Designing a minibinder against a bacterial DUF3757 domain-containing protein

The target was a bacterial DUF3757 domain-containing protein.

Target sequence: MHFMLLTALALSATLQFDCPATIETRQQLLGASPGWQAVTRNDMGEQHQPLSHRLDNLALFDGDPDERAQLKPDNGDSDALHYWSLDRRNPRPFYLVCHYRETAITLQQALPTGISYCRVNQPDPYQLRGLICRNE

Starting binder: MSAEGMSEEEIERRFLEILEELLEELRGAPTAEERLALRKRYARRMLREFPGLDPGMVLWVAFEYFDKIEDLVEAEMAARAARR

Predicted complex (target, then binder):
């Protein structure tokens, strides 16, 4: 093994997985409310829909998020740089889940195999974007 | 707190020393859980040892070599098993 060459050979691919910065929804009253009419206008006639929801947080899961195996960042819940050390041979794909303000809707995707490291892509404290990961 | 920085040569030497320590510990870590725990510990150590460098860059480089070192250990173990 040639130790002097190790620092010169970082040739892995960078993968970027960005959550949509906002999502839009329309609310609809379900079920019967006899004698009542659901409306989406305020008292001034302004339309309250569609609603726009900003990206609020993200989470990384070991396998399908329905199994609830959420991975904590290596450096805890409140550090400036959140990152994960990952087993690149994990038998299940990792999942990115994006959470949005004022809605139960999340977006999720399975990440490709071979990922050994991810960090949060957050260029400033108010601009969360997603993950940047290293593939083997 | 000292404002002293390391030269590029000191950084490279220290980085390789830490990787050699990881290599030895991985030889004694037979399970995936033990190997993952070592990754986590050494990533934190790299951040601690190089506080004057950008942490994103430190981790990016470190995980490249963590992967290579694990491959090396696995190749060594496979070679030993094949001697039988």
């Amino acid at each position: 093994m040639h130790f002097m060459l190790l620092t010169a050979l970082a040739l892995s691919a960078t993968l970027q997985f960005d959550c949509p910065a906002t999502i839009e929804t329309r609310q609809q009253l379900l079920g019967a409310s006899p004698g009542w009419q659901a409306v989406t206008r305020n008292d001034m006639g302004e339309q309250h829909q569609p609603l726009s929801h900003r990206l609020d947080n993200l989470a990384l899961f070991d396998g399908d998020p329905d199994e609830r195996a959420q991975l904590k960042p290596d450096n805890g819940d409140s550090d400036a740089l959140h990152y994960w050390s990952l087993d690149r041979r994990n038998p299940r794909p990792f999942y990115l889940v994006c959470h949005y303000r004022e809605t139960a809707i999340t977006l999720q995707q399975a990440l490709p195999t071979g990922i050994s490291y991810c960090r949060v892509n957050q260029p400033d404290p108010y601009q969360l974007r997603g993950l940047i990961c290293r593939n083997e | 707190m000292s404002a002293e920085g390391m030269s590029e040569e000191e950084i490279e030497r220290r980085f390789l020393e830490i990787l050699e320590e990881l290599l030895e510990e991985l030889r004694g870590a037979p399970t995936a859980e033990e190997r993952l725990a070592l990754r986590k510990r050494y990533a934190r150590r790299m951040l601690r040892e190089f506080p004057g460098l950008d942490p994103g860059m430190v981790l990016w480089v470190a995980f490249e070599y963590f992967d290579k070192i694990e491959d090396l250990v696995e190749a060594e173990m496979a070679a030993r098993a094949a001697r039988r």

All structures and effects on binding here are a computer model's estimates, not measurements.

The first candidate made two substitutions in the binder, M to L at position 57 and F to H at position 63. There was reason to expect much stronger binding. H63 kept the phenylalanine's packing against target S85 and Y117, and its polar ring added a hydrogen bond to S85. L57 reached target F3 and T7, where methionine had made no lasting contact. Either could have helped, and this candidate became the incumbent, the design to beat.

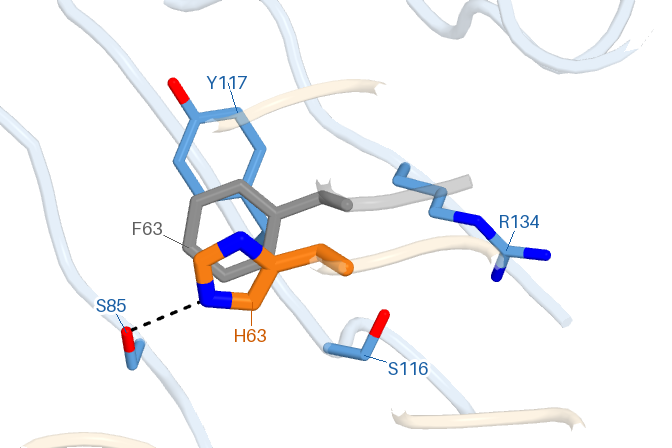
F to H at position 63 near target S85 and Y117, with the old side chain gray, the new one orange and target residues blue. Only one of the repeated predictions is pictured each time, with dashes for its possible hydrogen bonds; the text follows the consensus of the predictions, so the two can differ.

With R to E at position 39 and D to Y at position 67, predicted binding deteriorated sharply. D67 had formed a salt bridge with target R134 and hydrogen bonds with S116 and R88. Tyrosine reached target E136 but lost those bonds, suggesting that this site suited a small acid. E39 gave up the arginine's contact with target S85.

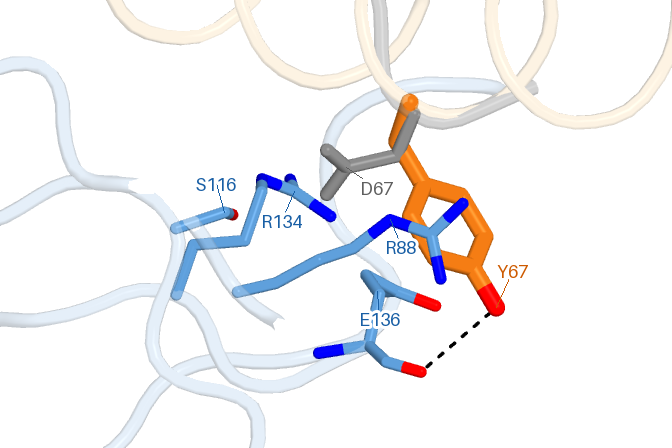
D to Y at position 67, with target R88, S116, R134 and E136.

The binder was changed by A to D at position 43, E to K at 64, Y to V at 65 and D to Q at 67. A large predicted impairment followed. No reliable pose emerged, so the new contacts were unknown. E64 and D67 had both paired with target R134, and losing both negative charges was a plausible cause.

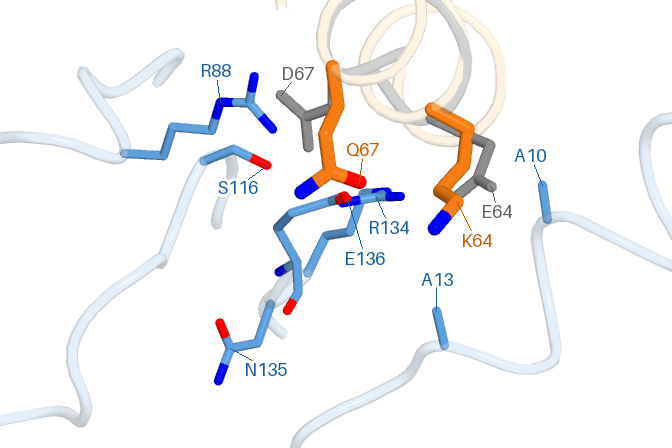
D to Q at position 67 and E to K at 64, laid onto the earlier pose near target R88 and R134.

E to N at position 8 with R to E at position 39 was expected to weaken binding. N8 rested against target H2 but lost the glutamate's hydrogen bond to the backbone of target M1. E39 again made no lasting contact, so relieving the apparent repulsion between binder R39 and target R88 brought no net benefit.

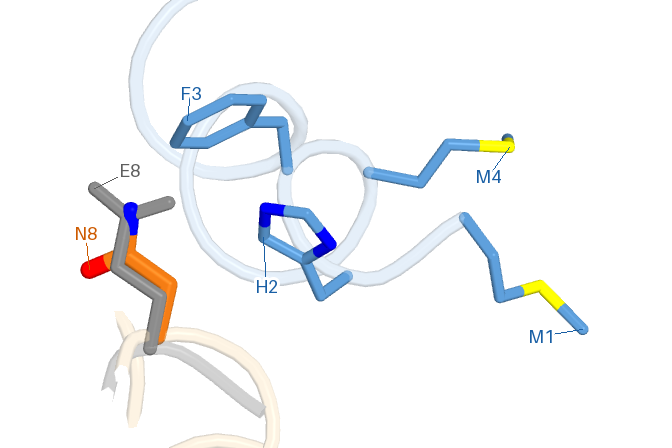
E to N at position 8, with target M1, H2 and F3.

For E to Y at position 8 with R to Q at position 39, modelled binding deteriorated. Y8 only grazed target H2 and F3, and Q39 lost touch with target S85. Neutral glutamine thus fared like glutamate, although the partner substitutions obscured the role of position 39.

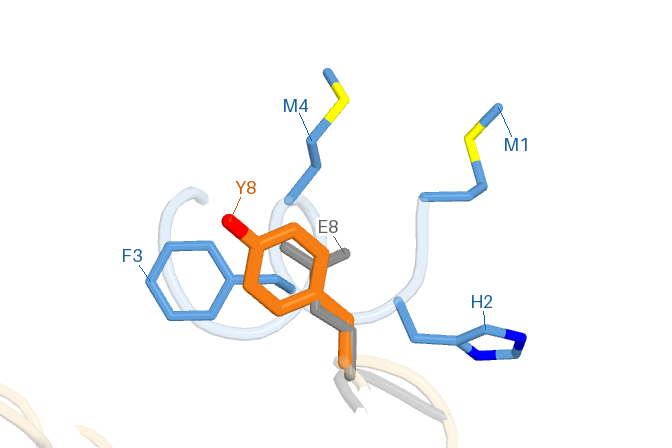
E to Y at position 8, with target M1, H2 and F3.

The next candidate carried I to E at position 11 and D to E at position 71. The predicted result was impaired binding. E11 traded hydrophobic packing on target F3 for a hydrogen bond to H2. E71 lost the salt bridge to target R88 and lay near the negative E136, so an extra methylene may have misplaced the charge.

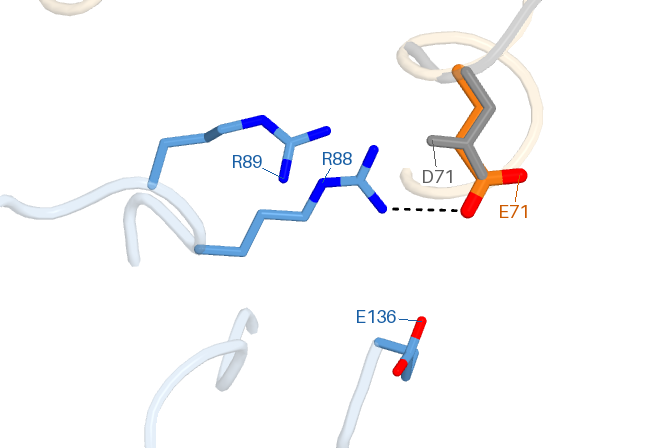
D to E at position 71, with target R88, R89 and E136.

There was reason to expect that G to D at position 56 with V to T at position 61 strengthened binding. Glycine had only brushed target L81 and Y117, whereas D56 lay against R119, a plausible partner for an acid. T61 lost the valine's packing on target T7 and A10. The contacts pointed to D56, without separating the two effects, and both entered the incumbent.

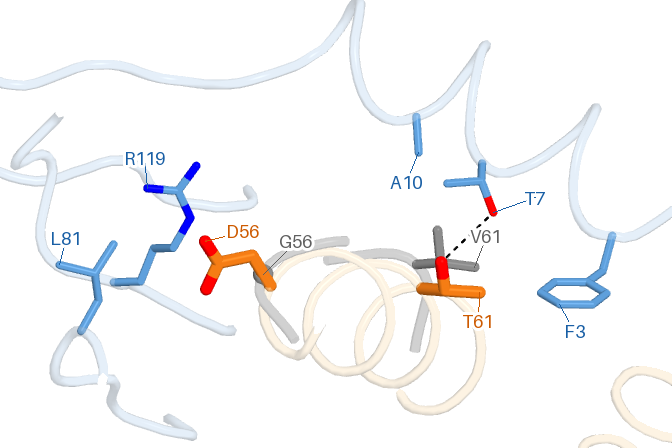
V to T at position 61 and G to D at 56, with target T7, A10 and R119.

With A to S at position 32 and Y to E at position 65, predicted binding persisted essentially unchanged. The S32 hydroxyl added a hydrogen bond to target D87, while position 65 stayed peripheral, just brushing target L5. A new hydrogen bond did not guarantee a gain, and neither substitution was kept.

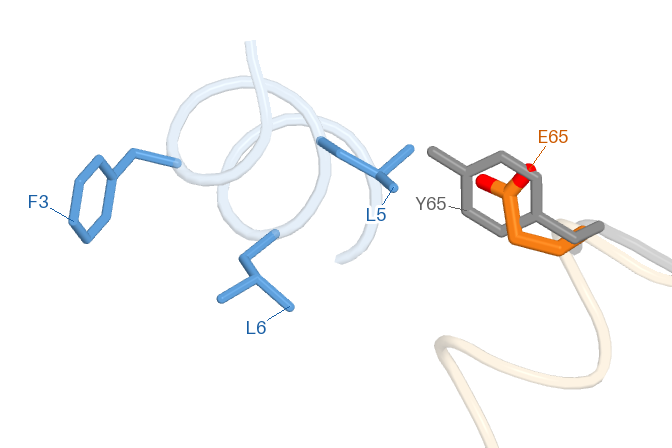
Y to E at position 65, with target F3, L5 and L6.

The binder was changed by K to Y at position 40 and E to R at position 64. Predicted binding suffered greatly. No dependable pose was found. K40 had formed a salt bridge with target D74 and a hydrogen bond to the S85 backbone. Tyrosine lacked its charge, and R64 would presumably have been repelled by target R134.

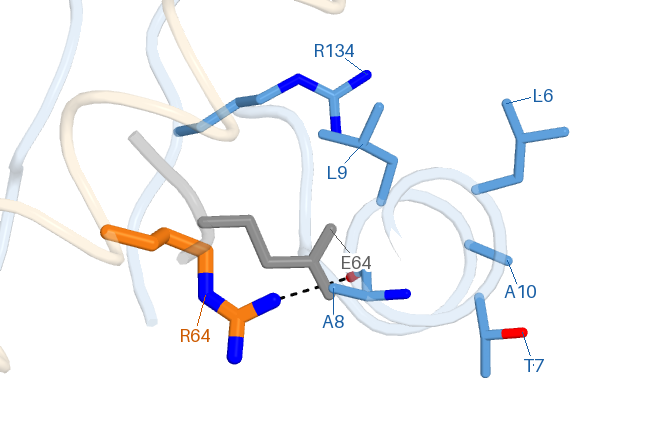
E to R at position 64, with target A10 and R134.

L to M at position 16, L to F at 26, A to S at 32 and L to V at 57 were together expected to strengthen binding. S32 bonded to target D87 and packed against R89, and binder E70 came to rest on target R88. M16, F26 and V57 made no persistent target contact. Since S32 had brought no net gain earlier, subtle repacking of the binder may have contributed, but the contacts did not settle this. All four entered the incumbent.

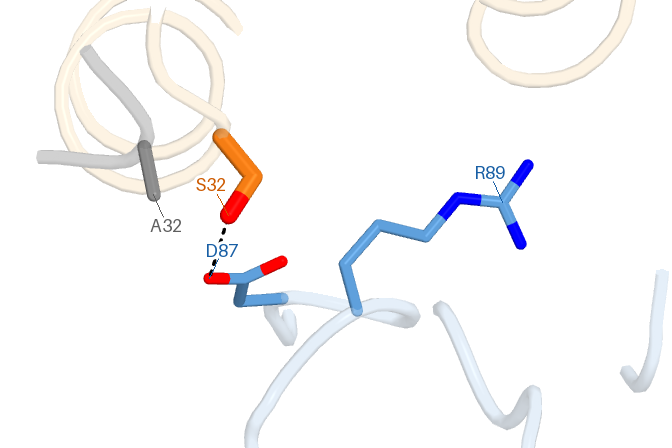
A to S at position 32, with target D87 and R89.

For K to N at position 40 with H to Q at position 63, computed binding deteriorated greatly. The complex could not be placed reliably. Asparagine lacked the reach and charge that K40 offered target D74. Glutamine could still form hydrogen bonds, but had no ring to lay against target Y117. Either loss might have been responsible.

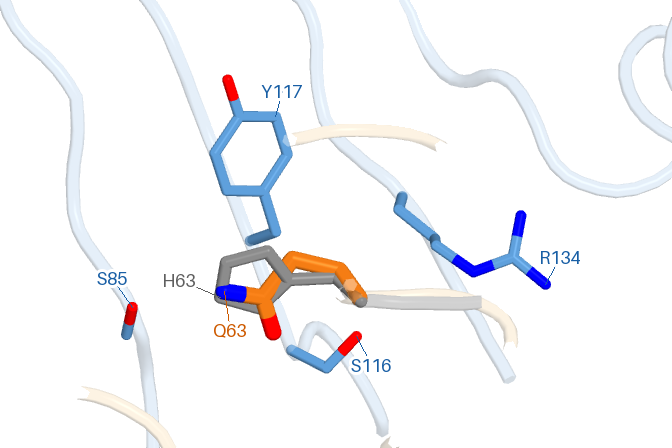
H to Q at position 63, laid onto the earlier pose near target S85 and Y117.

Another candidate combined D to E at position 56 with Y to E at position 65. No net effect on binding was predicted. The longer E56 formed a salt bridge with target R119, while E65 lost the tyrosine's faint contact with target L6. Both positions seemed tolerant of these changes, and the incumbent stayed.

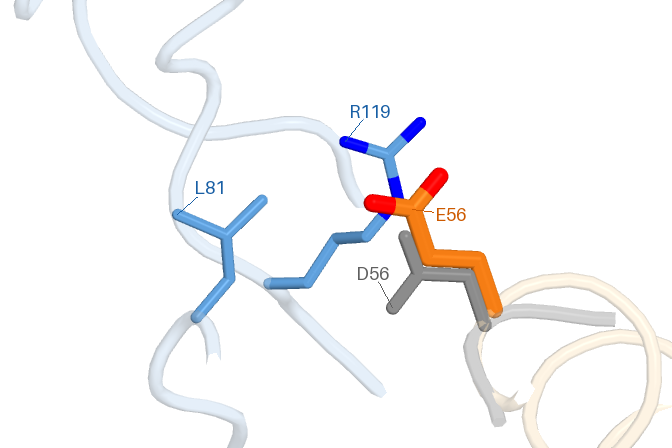
D to E at position 56, with target L81 and R119.

There was reason to expect much weaker binding from S to F at position 32 with E to N at position 70. F32 still touched target R89 but could not hydrogen-bond to D87. N70 lost the salt bridge to target R88, and binder D67 lost its backbone hydrogen bond to that arginine. The hold on this charged loop appeared to loosen.

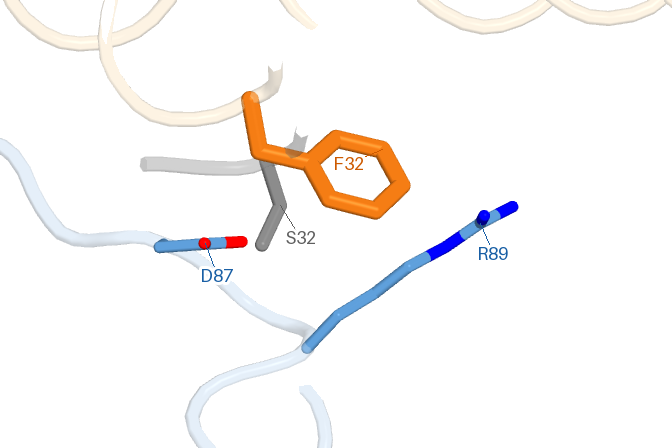
S to F at position 32, with target D87 and R89.

With A to V at position 43 and D to W at position 67, predicted binding fell steeply. V43 packed more fully on target Y83, and W67 lay against target R88 and E136. However, the salt bridges to target R88 and R134 and the hydrogen bond to S116 vanished. As with tyrosine, aromatic bulk seemed a poor exchange for the aspartate's bonds.

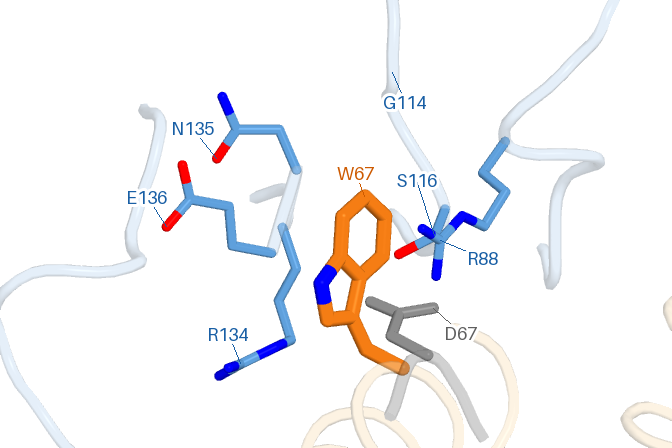
D to W at position 67, with target R88, S116, R134 and E136.

The binder was changed by E to K at position 70 and E to D at position 74. The computed consequence was a severe impairment. K70 put a positive charge beside target R88 and R89, probably turning attraction into repulsion. The shorter acid at binder position 74 no longer reached target R89, and binder S32 also lost hold of that loop.

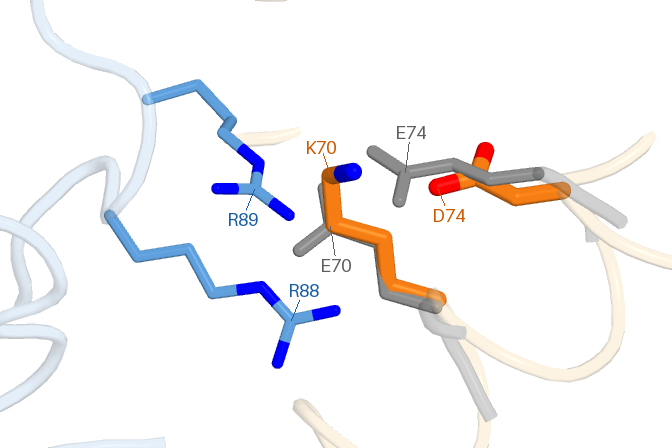
E to K at position 70 and E to D at 74, with target R88 and R89.

R to N at position 44, H to P at 63, D to N at 67 and E to M at 74 were expected to weaken binding greatly. No trustworthy pose remained. Proline could have distorted the binder's third helix besides removing the contacts with target S85 and Y117, while N67 and M74 removed charges that had paired with target arginines.

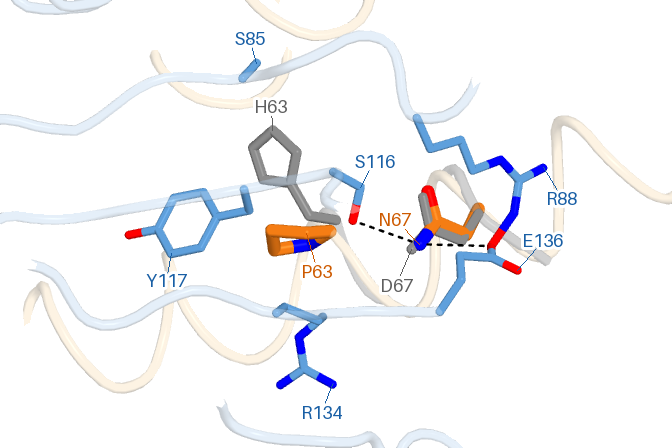
D to N at position 67 and H to P at 63, with target S85, R88, Y117 and R134.

For S to F at position 32, D to A at 56, E to N at 70 and L to E at 72, modelled binding deteriorated markedly. A56 still touched target R119, and E72 stayed off the interface. F32 and N70 again lost their bonds to target D87 and R88. This pair had already fared badly on its own, so little could be learned about the other two.

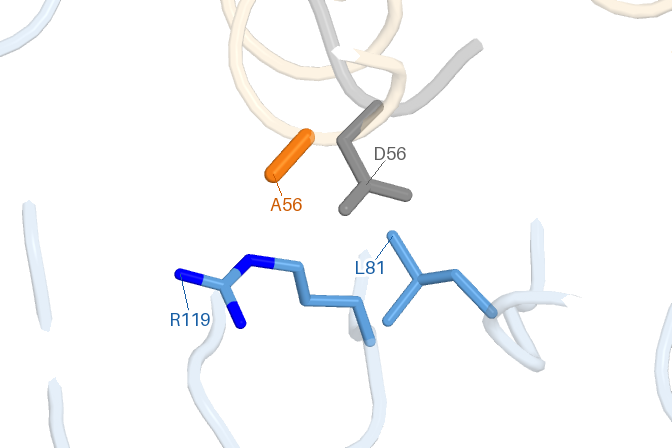
D to A at position 56, with target L81 and R119.

The following candidate carried E to I at position 12 and K to H at position 40. Impaired binding was predicted. I12 lost the glutamate's contact with target F3. H40 still touched target D74 and S85 but made neither of the lysine's bonds, as might be expected of a shorter, mostly uncharged side chain.

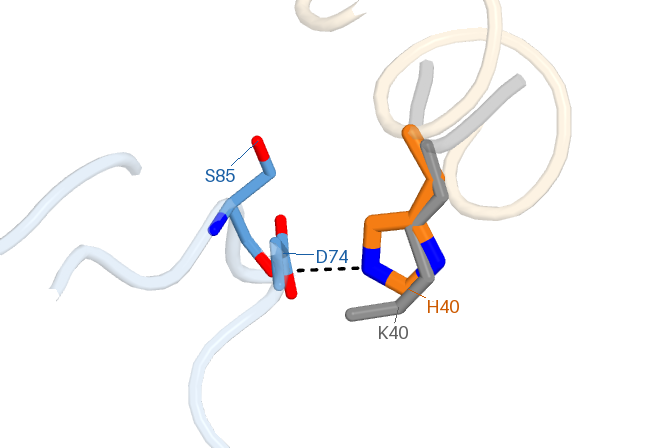
K to H at position 40, with target D74 and S85.

There was reason to expect weaker binding from L to R at position 36 with E to D at position 70. D70 paired with target R88 and R89 but approached the negative D87. R36 gave up some of the leucine's packing and took over the bonds to target D74 and the S85 backbone from binder K40. It seemed to displace an interaction rather than add one.

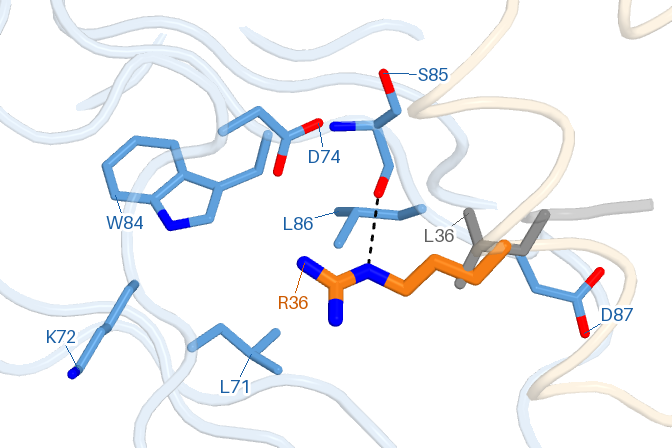
L to R at position 36, with target D74, S85, L86 and D87.

The best design was therefore the incumbent with M16, F26, S32, D56, V57, T61 and H63. It had a confidently modelled interface, in which T61 now lay against target F3 and L6, and was predicted to bind far more strongly than the starting binder.

Final binder: MSAEGMSEEEIERRFMEILEELLEEFRGAPTSEERLALRKRYARRMLREFPGLDPDVVLWTAHEYFDKIEDLVEAEMAARAARR

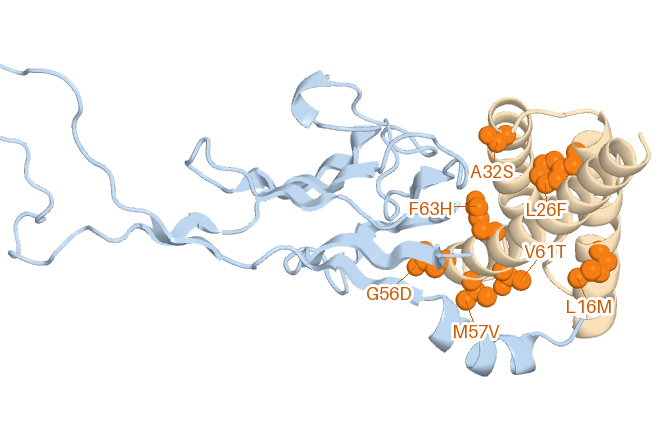
The final complex, with the target pale blue, the binder pale orange and side chains that differ from the start as orange spheres.

For this target, the predictions favor a row of acids on the binder's third helix, E64, D67, E70, D71 and E74, facing target R88, R89 and R134. They favor a small acid at position 67, lysine at 40 for target D74, and histidine at 63 to combine packing on target Y117 with a hydrogen bond to S85. Binder L47, L59 and W60 provide hydrophobic packing around target Y83 and Y117, though they were never varied, and L36 covers target L86. Position 56 accepts either acid beside target R119, and a small residue suits position 32.

Because substitutions always came in groups, these preferences are inferences. The predictions argue against positive charge at positions 64 and 70, aromatic bulk at 32 and 67, arginine at 36, and replacing R39, K40 or H63. They also caution against assuming that aspartate and glutamate are interchangeable near target R88 and R89, where reach appears to matter as well as charge.